# Substitutions in a minibinder against UPF0102 protein I5731_06185

The target was UPF0102 protein I5731_06185 from Alphaproteobacteria.

Target sequence: MPDRSRRPSPGTGTARRRRAEGWGNTAERIVELILRARGWRVLARRFETHSGEIDLVVRRGGTVAFVEVKAREDLAGAAEAVDVRSRRRIVRAAMLFMQKHPALAGCDQRFDVALVRRWRWPVIITDAFRADD

Starting binder sequence: PAEFFRGYARLIRALARSKDAKSALETFLEVFEKEYEEHKDEISEEEKEGFRAIMALARRLIKEVEEREGQ

Predicted structure:
Amino acid sequence: MPDRSRRPSPGTGTARRRRAEGWGNTAERIVELILRARGWRVLARRFETHSGEIDLVVRRGGTVAFVEVKAREDLAGAAEAVDVRSRRRIVRAAMLFMQKHPALAGCDQRFDVALVRRWRWPVIITDAFRADD
Amino acid sequence: PAEFFRGYARLIRALARSKDAKSALETFLEVFEKEYEEHKDEISEEEKEGFRAIMALARRLIKEVEEREGQ
């Protein structure tokens, strides 16, 4: 007598959340590997602050890039730009990151977006937004 | 999907030539094995063969890197 459809599935909401978190983690690791293959060094992963976070912070030569990874499971929505609220969050975290790393003060700063969709090669949009946007 | 697998084959060959090659390839395997295990019931046999081929290539490249590093 299966009666699973009538109760709030104890795992359904959590399983969906875990899958979404799992794909995001996978997407971040994929982007990291691509950047490393292109000569970038990882300075931080999931740099979190009280006012925002950055998925990846990488450096190559005189450039520090703050990378937001947008992970999607399908084609719809994967091309969306980072919204204003998310951009502000990333910029705030980047400012704190640079304060904690004064040796990087001479580097150019850049905000990139990586779009990751299943069954598609990732797209990395360099200089996707500026701090004053 | 052929672009998908070709892109990742190109990636792992590039990782094999990088300074941190073994670590990068091991991370790649961990990621791809997890994706395969989570989605194998949702993909075709041709796609399964693609995943298996990519993972086999990564394992082969790890062995090559280990031998280059004097193991």

All structures and changes in binding described here were computed, not measured.

## Binder helices 1 and 2

Step 1 combined V31→A and K34→R in binder helix 2. Predicted binding by this variant resembled that of the starting design, which remained the running best. V31 had rested against target R29 and I30, whereas the smaller alanine only grazed target T26. R34 formed a hydrogen bond to T26, which the lysine had hardly reached, but also placed its positive charge near target R29. Elsewhere, binder Y8 met target P122, binder F32 met target I30, and binder L15 left target A37. These gains and losses may have cancelled.

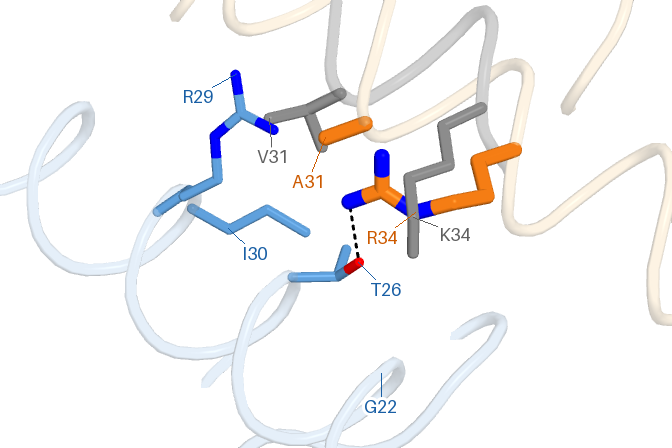
V31→A and K34→R, with old side chains in gray, new ones in orange, and target G22, T26, R29 and I30 in blue. Throughout, dashed lines are the polar contacts of just the one model drawn; the discussion ignores those that don't recur across predictions.

Step 2 paired L15→D in helix 1 with E30→I in helix 2. Were these adopted, the target was predicted to be held far more weakly, and they were set aside. L15 had packed against target L33 and A37, and E30 had formed a salt bridge with target R29. The variant could not be placed reliably on the target, so its contacts were unknown. Either a carboxylate in a nonpolar patch or the loss of a charge pair could have contributed.

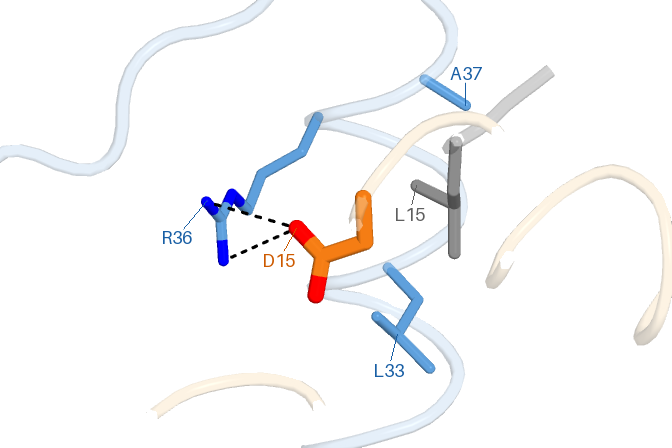
L15→D with target L33, R36 and A37.

Step 3 introduced F4→L in helix 1 and T27→F in helix 2. The modelled interaction with the target suffered, and neither was kept. L4 retained the phenylalanine's contacts with target W119 and R120 and added W121, while F27 reached target R29 as well as L33. However, binder Y8 and V31 both lost target I30, and the salt bridge from binder E30 to target R29 broke. Disruption of these neighbors plausibly outweighed the local additions.

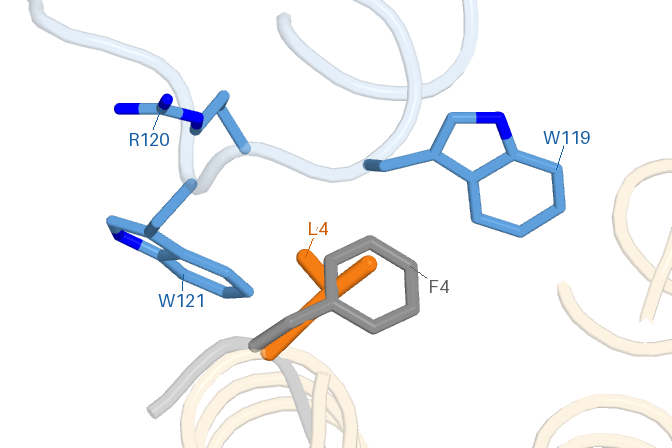
F4→L with target W119, R120 and W121.

Step 4 combined T27→F with H39→D, also in helix 2. For predicted binding, the pair was strongly detrimental and was dropped. F27 again lay against target R29 and L33. H39 had packed against target R118 and hydrogen-bonded to it; the aspartate formed salt bridges with target R19 and R118 and touched W119. These apparently favorable contacts did not explain the decline.

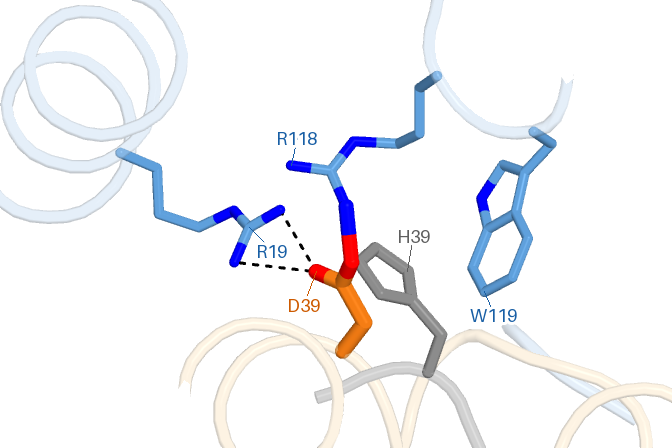
H39→D with target R19, R118 and W119.

Step 5 made A24→Q and F28→I in helix 2. Computed binding by the variant trailed that of the running best, which was retained. A24 had only brushed target L33 and R36, whereas glutamine settled against L33. Binder position 28 touched that same leucine before and after, but binder L15 lost target A37. The β-branched isoleucine may have filled the space less well than the ring, or the polar glutamine may have suited a leucine surface poorly.

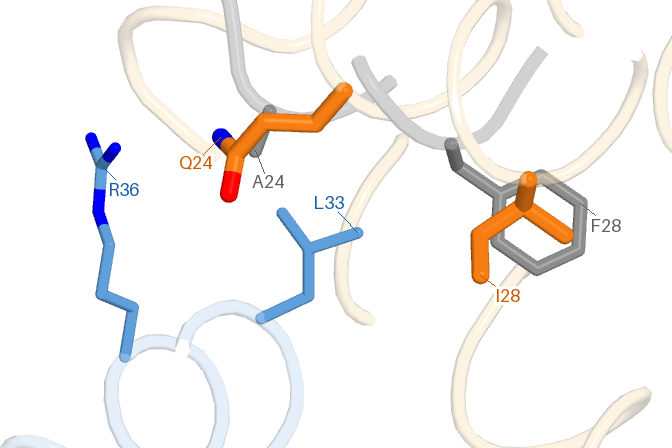
A24→Q and F28→I with target L33 and R36.

Step 6 tested T27→G alone. With this substitution, the target was expected to be held far more weakly, so threonine stayed. T27 had packed against target L33, while glycine made only glancing contact with target R29 and L33. Removing the side chain probably left the leucine less covered, and the flexibility of glycine may also have destabilized helix 2.

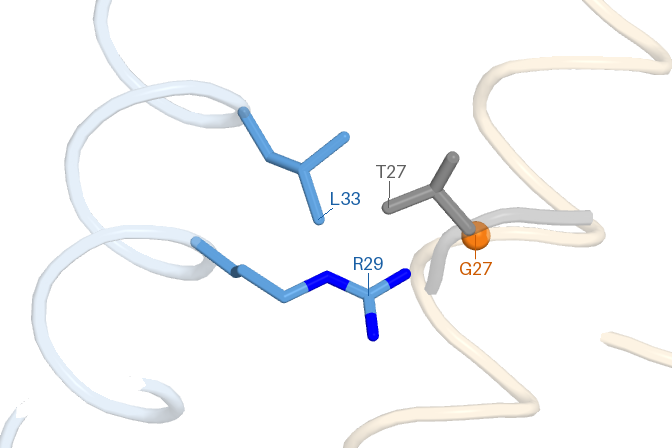
T27→G with target R29 and L33.

Step 7 introduced E35→F in helix 2. The predicted interaction was essentially unaffected, and the running best stood. The glutamate had lain against target W23 and T26 and formed a salt bridge with R118. Phenylalanine instead leaned on target R118 and W119, and binder V31 gained contact with target T26. Aromatic packing apparently made up for the lost contacts without exceeding them.

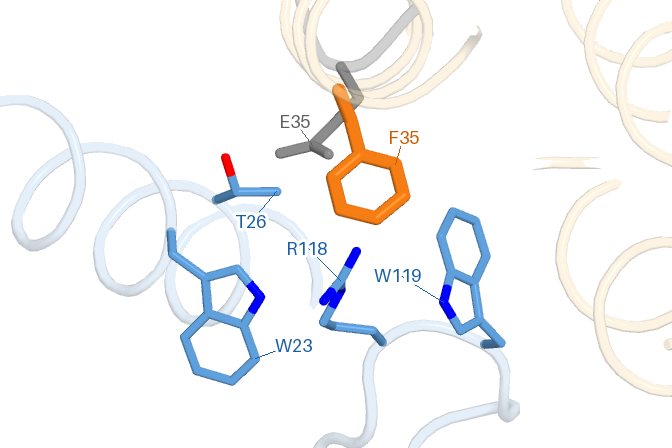
E35→F with target W23, T26, R118 and W119.

## The loop after helix 1 and the surrounding helices

Step 8 made S18→L in the loop between binder helices 1 and 2. For predicted binding, the substitution was beneficial, and the variant became the running best. Serine had made no persistent contact with the target, whereas leucine packed against target R36. Salt bridges also appeared between binder D20 and target R36, and between binder E42 and target R19. Arginine has a nonpolar stem beneath its charged tip, and leucine may have steadied that stem so that the tip could pair with the aspartate.

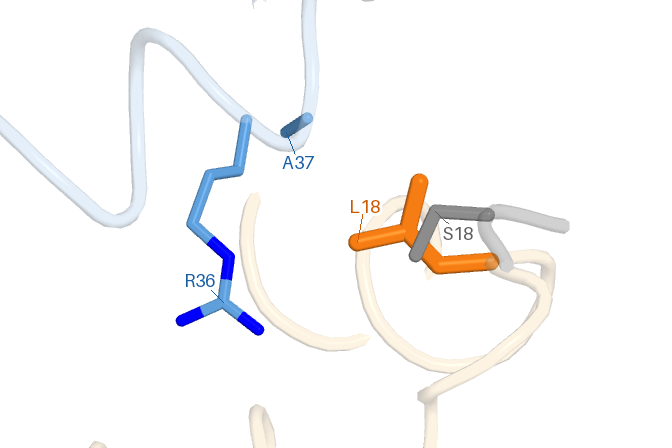
S18→L with target R36 and A37.

Step 9 added F4→L and L15→G to the design carrying L18. Modelled binding fell far behind that of the running best, and both were discarded. L4 again touched target W119, R120 and W121, but G15 kept none of the leucine's packing against target L33 and A37. Binder Y8 lost target I30, as in the other variant with L4, and binder E42 lost its salt bridge with target R19. Uncovering the nonpolar patch was a plausible cause, although the two substitutions were not separated.

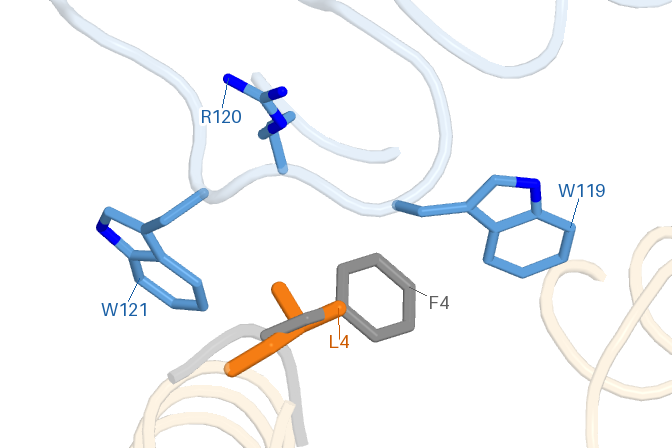
F4→L beside target W119, R120 and W121.

Step 10 tested D41→S in helix 2. Had it been adopted, the target would have been held about equally tightly according to the prediction, and the running best was left as it was. Neither aspartate nor serine made lasting contact with the target, which probably explained why removing the charge mattered so little.

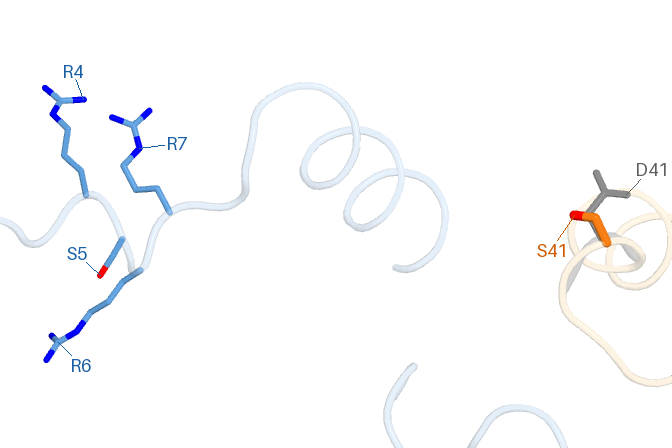
D41→S with target R4, S5, R6 and R7.

Step 11 introduced F4→Y. The computed interaction was largely unchanged, and phenylalanine was retained. Tyrosine rested against the same target residues, W119 and R120, while a hydrogen bond from binder E35 to target T26 was lost elsewhere. The shared aromatic ring seemed sufficient for this contact, with no evident advantage from the hydroxyl.

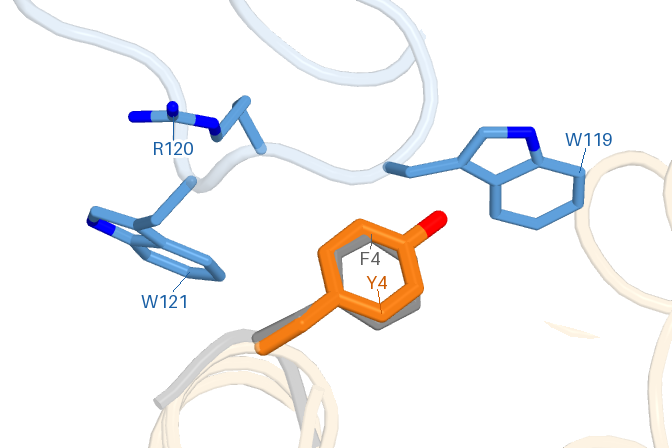
F4→Y with target W119, R120 and W121.

Step 12 combined D20→Y in the loop with F28→D in helix 2. For binding to the target, the pair was predicted to be highly detrimental and was not carried forward. No dependable bound arrangement emerged. In the running best, D20 paired with target R36 and F28 covered target L33. Tyrosine could not supply the negative charge, and aspartate put a charge where a nonpolar ring had been, so either mismatch could have been responsible.

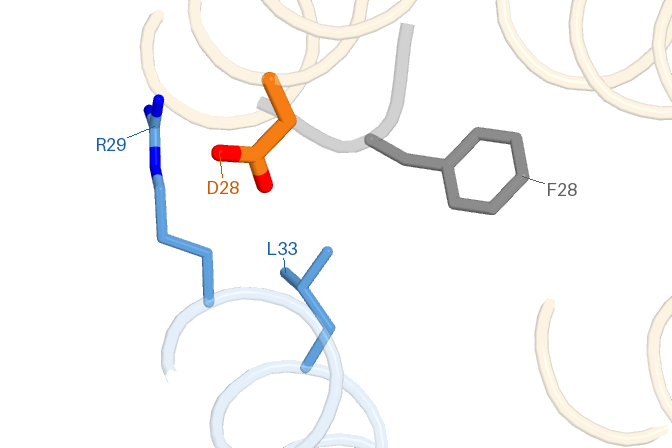
F28→D with target R29 and L33, the variant superimposed on the earlier design's pose.

Step 13 made E45→D in helix 3. Predicted binding by the variant was similar to that of the running best, which stayed in place. Neither residue engaged the target steadily. Shortening a side chain outside the contact surface, while preserving its charge, presumably changed little that the target could sense.

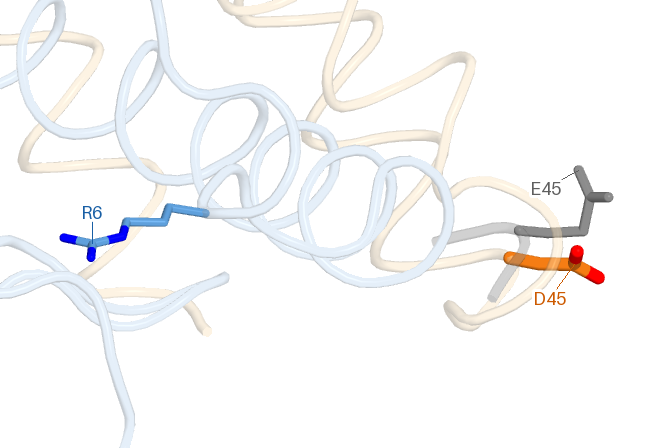
E45→D with target R6.

## Positions facing the target helix and its tryptophan loop

Step 14 paired L11→F in helix 1 with T27→M in helix 2. With both in place, the target was expected to be held much more weakly, and they were rejected. L11 had sat against target I34 and W121, and phenylalanine added L33. Methionine extended from target L33 to R29 and E32. Binder F28 gained target I30, and target A37 exchanged binder L15 for L18 as its partner. The added contacts did not account for the loss, though crowding by two larger side chains around target L33 was one possibility.

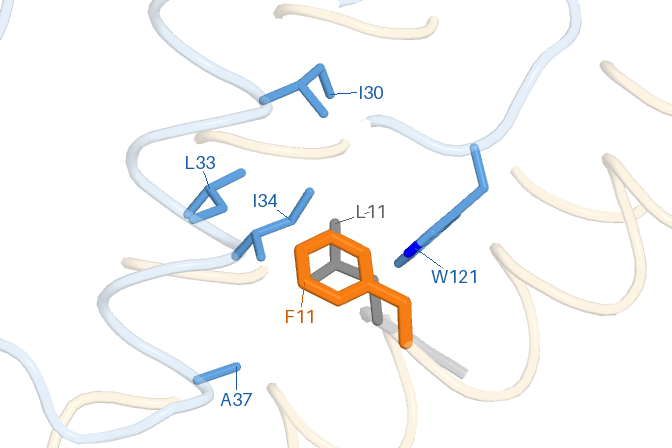
L11→F with target I30, L33, I34, A37 and W121.

Step 15 tested L15→K alone. The modelled interaction suffered severely, and leucine was kept. Lysine made no stable contact in place of the packing against target L33 and A37, and the binder shifted on the target. Binder A24 now met target L33 and R36, and binder L25 met target A37. Meanwhile, binder F4 left target W119 and R120, and binder Y8 left target I30. The result suggested that this patch needed a nonpolar side chain, consistent with the variants that contained D15 or G15.

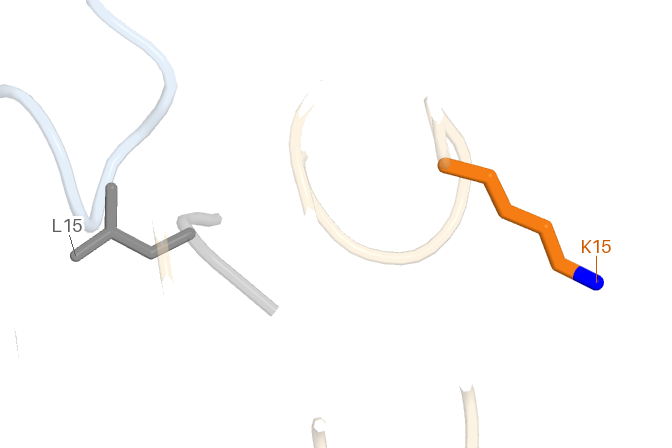
L15→K, with the old binder superimposed on the new pose and no target residue near enough to be drawn.

Step 16 introduced G7→Q in helix 1 and S23→E in helix 2. For computed binding, the pair was beneficial, and both joined L18 in the running best. G7 had scarcely reached target W121, whereas glutamine lay against it. S23 had lacked a steady partner, whereas glutamate formed a salt bridge with target R36. The bridge from binder E42 to target R19 was lost. Better coverage of the tryptophan, the added charge pair and the greater helix preference of both new residues could each have helped, and neither substitution could be credited alone.

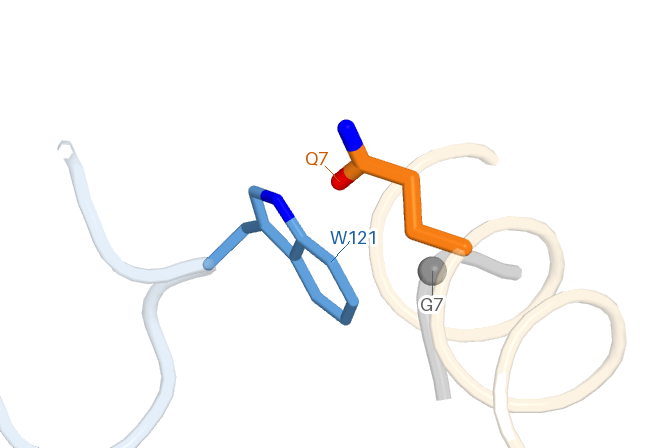
G7→Q with target W121.

Step 17 combined L18→P in the loop with F51→Y in helix 3. Predicted binding by the variant trailed that of the running best by a wide margin, and neither was adopted. Its position on the target was too uncertain for contacts to be assigned. L18 had packed against target R36, and F51 against target W119. Proline may have distorted the loop carrying binder D20, or the tyrosine hydroxyl may have been poorly accommodated near the tryptophan.

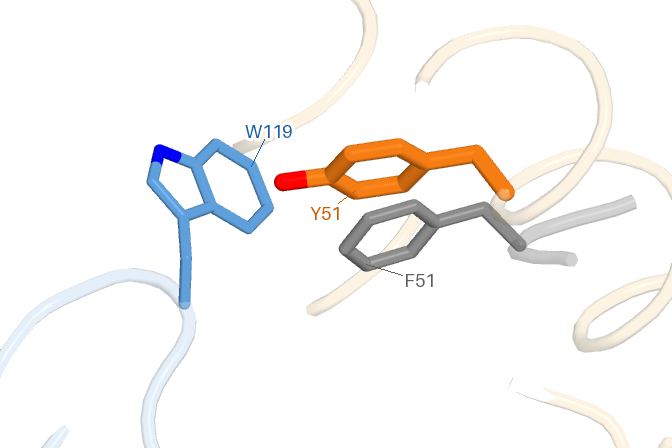
F51→Y with target W119, the variant superimposed on the earlier design's pose.

## The interface as a whole

The best design overall came from step 16 and carried G7→Q, S18→L and S23→E. Its predicted binding far surpassed that of the starting design, and its interface was modelled with confidence.

Final binder sequence: PAEFFRQYARLIRALARLKDAKEALETFLEVFEKEYEEHKDEISEEEKEGFRAIMALARRLIKEVEEREGQ

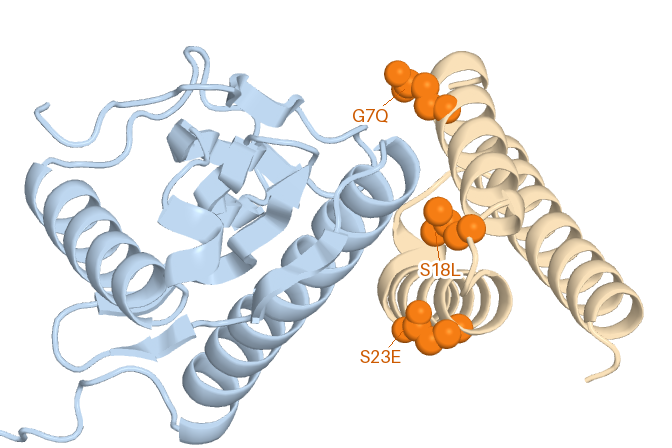
The final complex, with the target in pale blue, the binder in pale orange, and the side chains introduced by G7→Q, S18→L and S23→E as orange spheres.

The predictions favored a binder that covered the nonpolar face of the target helix. Binder L15, T27 and F28 surrounded target L33, with L15 also reaching target A37, while binder L11 met target I34 and binder V31 met target T26, R29 and I30. The neighboring arginines had acidic partners: binder E30 for target R29, and binder D20 and E23 for target R36. Leucine at binder position 18, packed against that same R36, was the only substitution predicted to help on its own.

At the target's tryptophan loop, the favored design placed binder F4, H39, I43 and F51 around target W119, and binder Q7, Y8 and L11 against target W121. Binder E35 and H39 engaged target R118. Binder position 4 accepted phenylalanine or tyrosine, position 35 accepted glutamate or phenylalanine, and the modest changes at positions 41 and 45 made little difference.

The predictions most directly disfavored lysine at binder position 15 and glycine at position 27. Paired substitutions also argued, less conclusively, against aspartate at 15, 28 or 39, glycine at 15, leucine at 4, larger side chains at 11 and 27, and proline at 18. Extra contacts alone did not ensure better predicted binding. The favored variants preserved the packing around target L33 and added complementary side chains where small residues had left the edges of the interface unused.